Client: The target is a bacterial DUF2281 domain-containing protein: MTPIETEILTSLNELDAMVRSIATADPKPDLLLMFSRLDQLTAQLPPTSDASLMHYMHKKSYEKARLWLQGREAENQRGSCRH

The starting minibinder is: SLPPPLSPEAAALLERRKAEIAAALERHPGASARRRKRVLSEAYGVPADLPADEFIDAVRREAVRRLGRPPSENDLALIYYLIKQAIDMVEPDQ

Folding the sequences together gives this model.
Amino acid sequence: MTPIETEILTSLNELDAMVRSIATADPKPDLLLMFSRLDQLTAQLPPTSDASLMHYMHKKSYEKARLWLQGREAENQRGSCRH
Amino acid sequence: SLPPPLSPEAAALLERRKAEIAAALERHPGASARRRKRVLSEAYGVPADLPADEFIDAVRREAVRRLGRPPSENDLALIYYLIKQAIDMVEPDQ
Repeated sequence: MTPIETEILTSLNELDAMVRSIATADPKPDLLLMFSRLDQLTAQLPPTSDASLMHYMHKKSYEKARLWLQGREAENQRGSCRH
Repeated sequence: SLPPPLSPEAAALLERRKAEIAAALERHPGASARRRKRVLSEAYGVPADLPADEFIDAVRREAVRRLGRPPSENDLALIYYLIKQAIDMVEPDQ
């Protein structure tokens, strides 16, 4: 995993933790700052980056991006469930 | 630190997030579009036959109502994030 991909995964894991803890968090997490950071990191992805990761980050499909970076892309491919 | 009242930058960002949700709902019309709306309609109890902009506003209003307090910029960012991820997770990768 490249350095930029590692930074992205770290930020996406932090975002996931923020979202999971939002109801009980003290202090309250700054989600707008996190989204701004993810925009900046997306712009740093080299054009040779994997097409799925590029797609997920530019579309702001951050849950799919996190799964891809964790080696769990198969879960993204099954995302057309009824529920 | 507590976020200040809605800044022009935060307002612009949130409006951009809403536009991204609208685009995601309208992409690939037909059964796929109905499925995207249905997941949110079922989750938030909102009629699926609204135009995309009105539908997103109705979903946001219900999410805000469930907070039980006036939404901060951070609360709105979370709400739009969750809506977008729910849409994206329903669709196969395009």

Consultant: All the structures and binding effects we discuss come from computation rather than measurement.

Client: What does Asn74Gln do in the binder's fourth helix?

Consultant: Asn74 hydrogen-bonds to the backbone of target Pro29 and Leu31 and rests against Leu31. The calculation favors the substitution, making this candidate the incumbent. Gln74 hydrogen-bonds to target Asp30 and the backbone of Leu31 and Leu32, and packs against Asp30 and Leu32. Its extra methylene probably lets the amide reach better-placed partners.

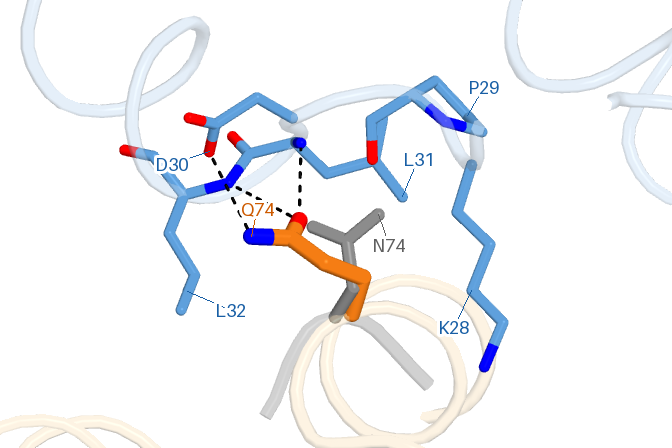
Asn74Gln is shown with the old side chain gray, the new one orange, and target residues Lys28 through Leu32 blue. In every panel, a dashed line is a polar contact in that particular model; only those that persist from model to model count as bonds in the text.

Client: And Leu82Arg, in the same helix?

Consultant: Leu82 only grazes target Val19. Predicted binding is improved, so Arg82 is carried forward. It merely brushes target Val19 and Ile22, but the pose shifts, bringing binder Leu13 against target Leu32 and Ser36, and binder Leu14 against Leu32. The benefit may come from that repositioning.

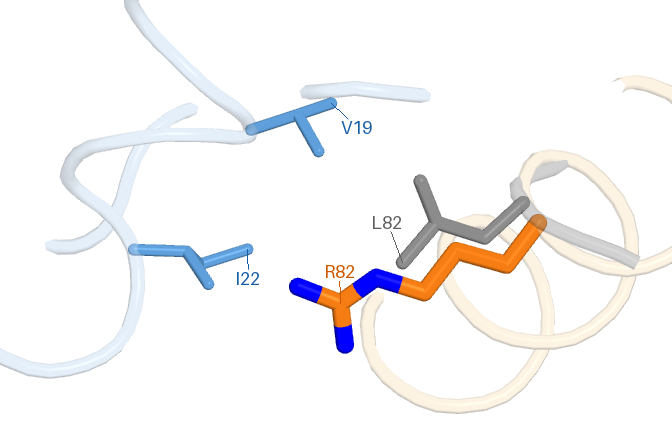
Leu82Arg is shown beside target Val19 and Ile22.

Client: What about Leu13Glu, Arg17Leu and Glu20Arg together in the first helix?

Consultant: On the target, Leu13 contacts Leu32 and Ser36, Arg17 contacts Phe35 and Lys60, and Glu20 contacts Lys59 and Lys60. This candidate is strongly disfavored, and no reliable binding arrangement emerges. Putting a carboxylate against target Leu32 could be costly, but the substitutions cannot be judged separately here.

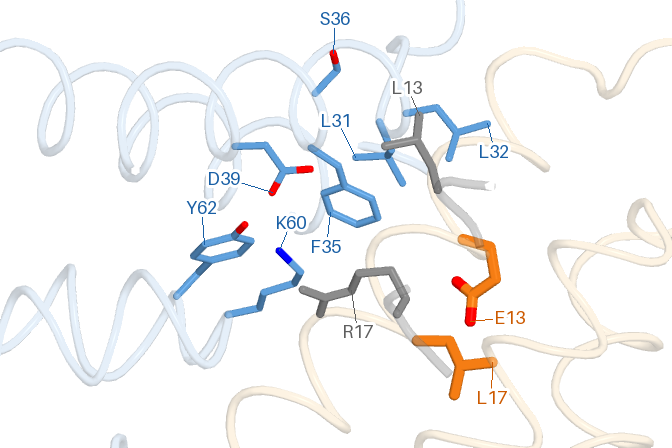
Arg17Leu and Leu13Glu are overlaid on the earlier pose, near target Leu32, Phe35, Ser36, Asp39 and Lys60.

Client: How does Asp93Gln fare in the binder's tail?

Consultant: In the incumbent, Asp93 has no stable contact with the target. Predicted binding is essentially unchanged, and the incumbent stays. Gln93 only skims target Lys64, so removing the charge seems to matter little.

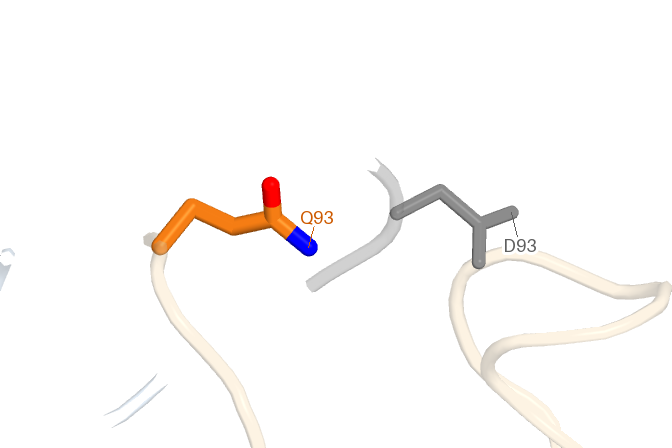
Asp93Gln is shown with the old binder overlaid on the new pose and no target residue near enough to draw.

Client: And Glu20Arg alone?

Consultant: Glu20 lies against target Lys59 and Lys60. The calculation has no real preference, so Glu20 remains. Arg20 packs against the same lysines, suggesting that a long side chain matters more here than its charge. The earlier triple substitution therefore probably suffered from the changes at binder positions 13 or 17.

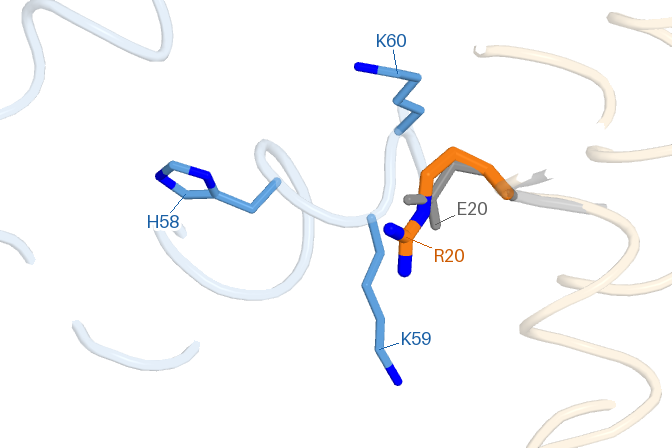
Glu20Arg is shown with target His58, Lys59 and Lys60.

Client: What happens with Arg82His?

Consultant: Binder Arg82 lightly touches target Val19 and Ile22. Predicted binding is reduced, and arginine stays. His82 grazes only Val19, while binder Leu13 loses target Ser36 and binder Gln74 loses its packing on target Leu32. As with leucine, the effect may lie in how the binder sits, since the local contacts explain little.

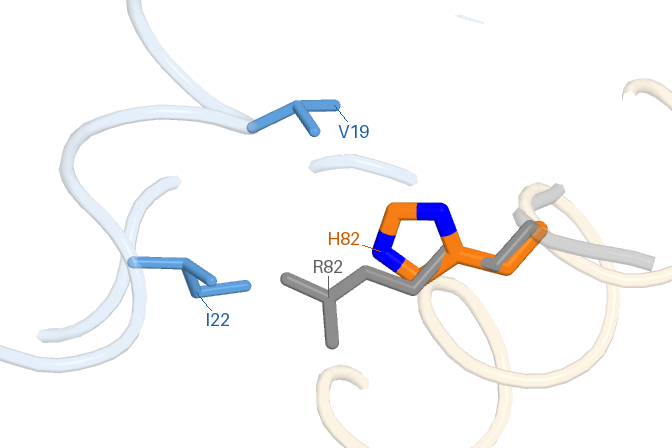
Arg82His is shown beside target Val19 and Ile22.

Client: What about Leu78Pro in the fourth helix?

Consultant: Leu78 nestles against target Val19, Ile22 and Leu31, a hydrophobic patch. The calculation heavily disfavors this candidate. Pro78 keeps Ile22 and Leu31 but loses Val19, the pose moves, and binder Gln74 loses its hydrogen bond to the Leu31 backbone. Proline is shorter and lacks a backbone NH, so it probably both underfills the patch and distorts the helix.

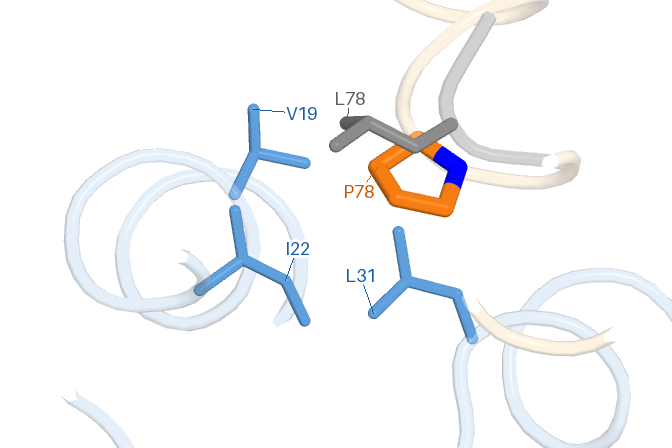
Leu78Pro is shown against target Val19, Ile22 and Leu31.

Client: Suppose we combine Gln74Ile, Ala77Leu and Glu91Trp.

Consultant: Gln74 hydrogen-bonds along target Asp30 to Leu32, Ala77 sits against target Leu31 and Leu32, and Glu91, in the tail, brushes target Gly79. Predicted binding is greatly reduced. On the target, Ile74 now contacts Ile22 and Lys28, Leu77 adds Phe35, and Trp91 meets Lys64 and Gln77. However, the glutamine's hydrogen bonds vanish, and several first-helix contacts go too. Lost polar pairing or crowding by Leu77 could contribute, though neither is isolated.

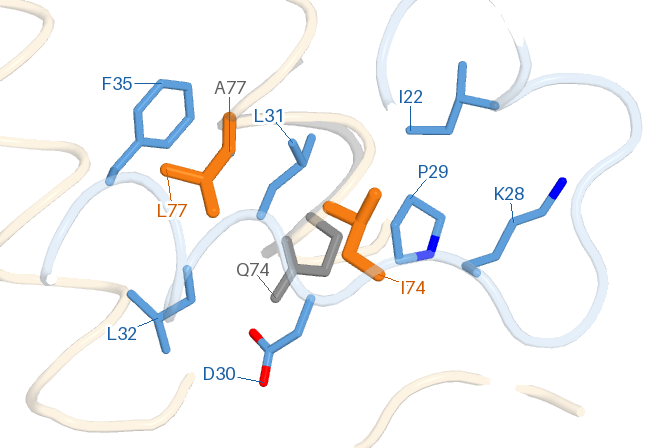
Gln74Ile and Ala77Leu are shown with target Ile22, Lys28 through Leu32, and Phe35.

Client: And Arg17Gln, Asp88Ala and Glu91Lys together?

Consultant: Arg17 packs against target Phe35 and Lys60. Asp88, in the fourth helix, hydrogen-bonds to target Ser61 and, through its backbone, to Lys64, while Glu91 skims target Gly79. The combination is strongly disfavored. Gln17 keeps only Phe35, Ala88 keeps only the backbone bond, and Lys91 rests on Gly79. Binder Lys84 also loses its bond to Ser61, and binder Arg16 its salt bridge to target Asp39. Dismantling these polar contacts is a plausible cause, but no single substitution can be blamed.

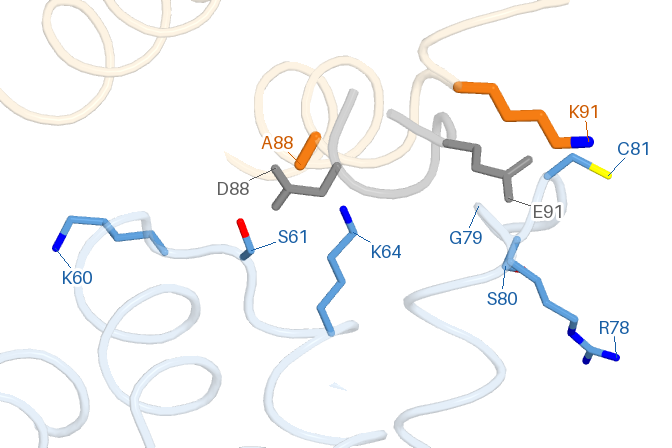
Glu91Lys and Asp88Ala are shown near target Lys60, Ser61, Lys64 and Gly79.

Client: What do Ala23Asp, Asp57Arg and Asp93Gln do as a set?

Consultant: They sit in the first helix, third helix and tail, respectively, and none of the old residues holds a lasting target contact. Predicted binding is improved, and all three enter the incumbent. Asp23 forms a salt bridge with target Lys59, Gln93 packs against target Tyr56, and Arg57 makes no stable contact. Binder Leu13 also gains target Phe35. The salt bridge is an appealing explanation, as Asp93Gln alone made little difference, but the credit belongs to the set.

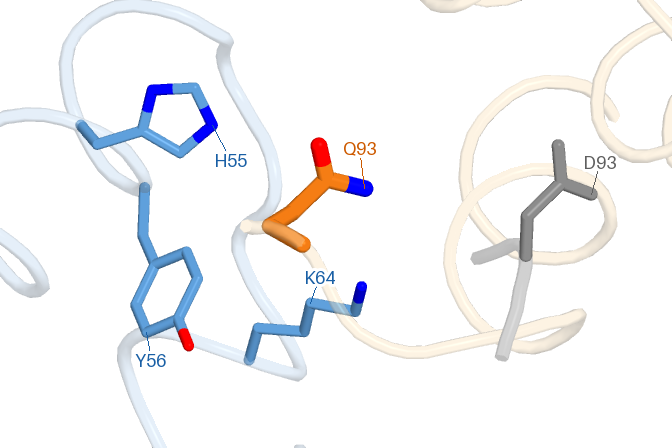
Asp93Gln is shown near target His55, Tyr56 and Lys64, with the old binder overlaid on the new pose.

Client: How about Ala10Arg in the first helix?

Consultant: Ala10 just reaches target Leu32. The calculation disfavors the substitution. Arg10 makes a salt bridge with target Asp30 and packs on Leu32, but binder Gln74 loses its bond to the Leu32 backbone, binder Leu13 loses target Phe35, and binder Glu73 comes near the similarly charged Asp30. The new ion pair apparently does not repay the disturbance around it.

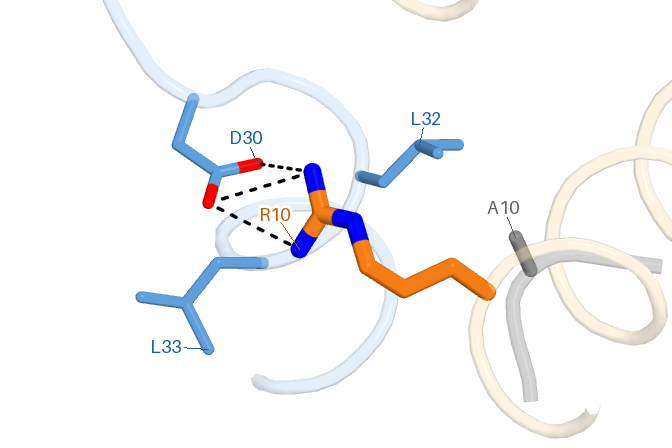
Ala10Arg is shown with target Asp30, Leu32 and Leu33.

Client: And Gln74Phe, Arg82Ile and Ala86His, all in the fourth helix?

Consultant: Gln74 bonds to target Asp30, Leu31 and Leu32, Arg82 grazes target Val19 and Ile22, and Ala86 brushes the target's own Arg82. Predicted binding is sharply reduced. Phe74 packs against target Pro29, Leu31 and Leu32 without hydrogen bonds, Ile82 rests on Val19, and His86 finds no lasting partner. Some first-helix contacts disappear as well. This again suggests that hydrophobic packing cannot replace the glutamine's amide, although the accompanying changes leave that uncertain.

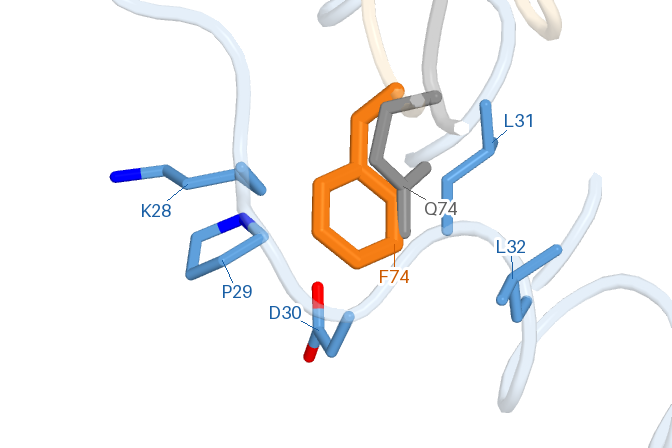
Gln74Phe is shown beside target Lys28 through Leu32.

Client: What does Pro3Phe do near the binder's N-terminus?

Consultant: Pro3 lies in a loop with no stable target contact. Predicted binding is about the same, so proline stays. Phe3 does not engage the target either, which probably explains the indifference.

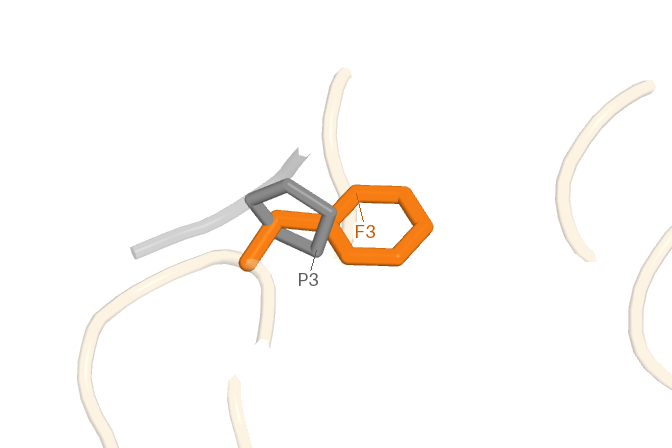
Pro3Phe is shown with no target residue close enough to draw.

Client: And Arg36Leu in the second helix?

Consultant: Arg36 also has no persistent contact with the target. The calculation strongly disfavors this substitution. Leu36 makes none either; elsewhere, binder Leu13 loses target Phe35 and binder Asp88 gains packing on target Lys64. These contacts do not explain so large an effect, which might involve the binder's own fold.

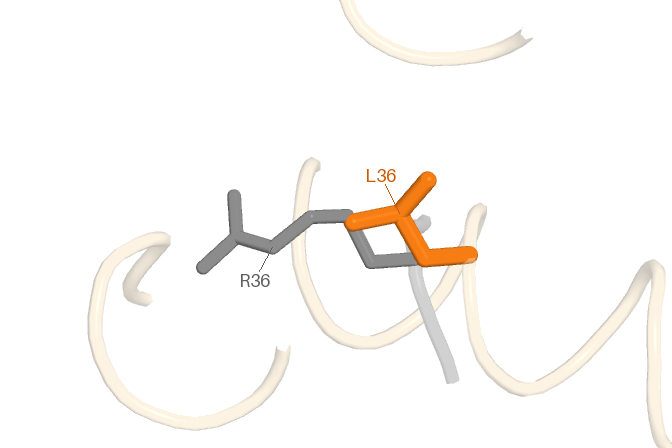
Arg36Leu is shown with no target residue within drawing range.

Client: What about Asp23Phe?

Consultant: Asp23 forms the salt bridge with target Lys59. Predicted binding is reduced, so aspartate is retained. Phe23 hardly reaches that lysine, while binder Arg17 loses target Phe35 and binder Lys84 loses target Ser61. Like the original alanine, phenylalanine cannot pair with the lysine's charge, which supports a useful role for the acid.

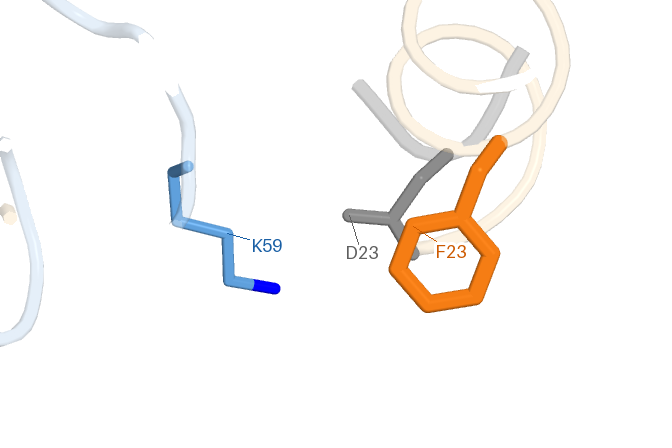
Asp23Phe is shown next to target Lys59.

Client: And Lys84Arg in the fourth helix?

Consultant: Lys84 hydrogen-bonds to target Ser61 and the backbone of Lys59. Predicted binding is much reduced. Arg84 keeps Ser61 but loses Lys59, and binder Asp88 loses its backbone bond to target Lys64. The charge is the same, so the broad guanidinium probably fits this loop less well than lysine's compact amino group.

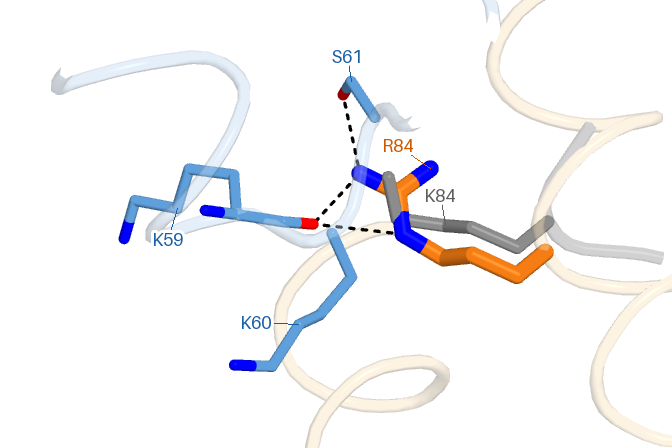
Lys84Arg is shown with target Lys59, Lys60 and Ser61.

Client: Which design comes out best overall?

Consultant: The incumbent carrying Ala23Asp, Asp57Arg, Asn74Gln, Leu82Arg and Asp93Gln. Its predicted binding is greatly improved over the start, and its interface is modelled with confidence.

Its sequence is: SLPPPLSPEAAALLERRKAEIADALERHPGASARRRKRVLSEAYGVPADLPADEFIRAVRREAVRRLGRPPSEQDLALIYYRIKQAIDMVEPQQ

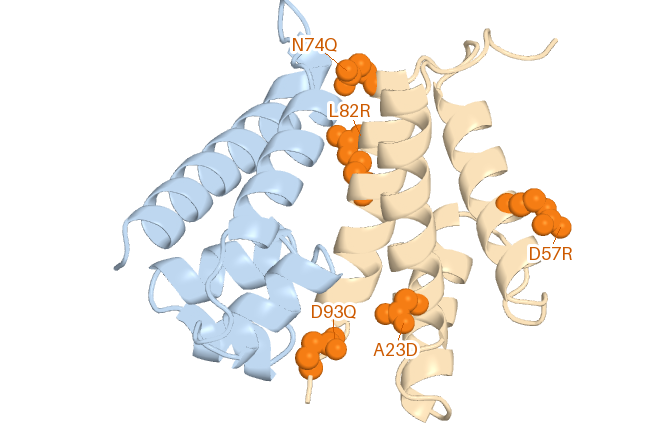
The final complex shows the target in pale blue, the binder in pale orange, and side chains that differ from the start as orange spheres.

Client: So what does this target want from a binder?

Consultant: The predictions favor a hydrophobic center with precisely fitted polar edges, supplied mainly by the first and fourth helices. Binder Leu13, Ala77, Leu78 and Tyr81 cover the surface formed by target Leu15, Val19, Ile22, Leu31, Leu32 and Phe35, although only Leu78 among them was varied alone.

At one edge, the predictions favor glutamine at binder position 74, bonding to target Asp30 and the neighboring backbone. At the other, they favor lysine at 84 for the target's Lys59 to Ser61 loop, and an acid at 23 facing Lys59. The best model also pairs binder Asp88 with target Ser61, and binder Arg16 and Arg17 with target Asp39. Arginine is preferred at binder positions 82 and 36, for reasons their direct contacts do not reveal, while positions 3, 20 and 93 tolerate the swaps tried.

The calculations argue against proline at binder position 78, arginine at 10 or 84, and combinations that trade established hydrogen bonds for hydrophobic contact. Here a new contact seems worthwhile only if the important ones around it survive.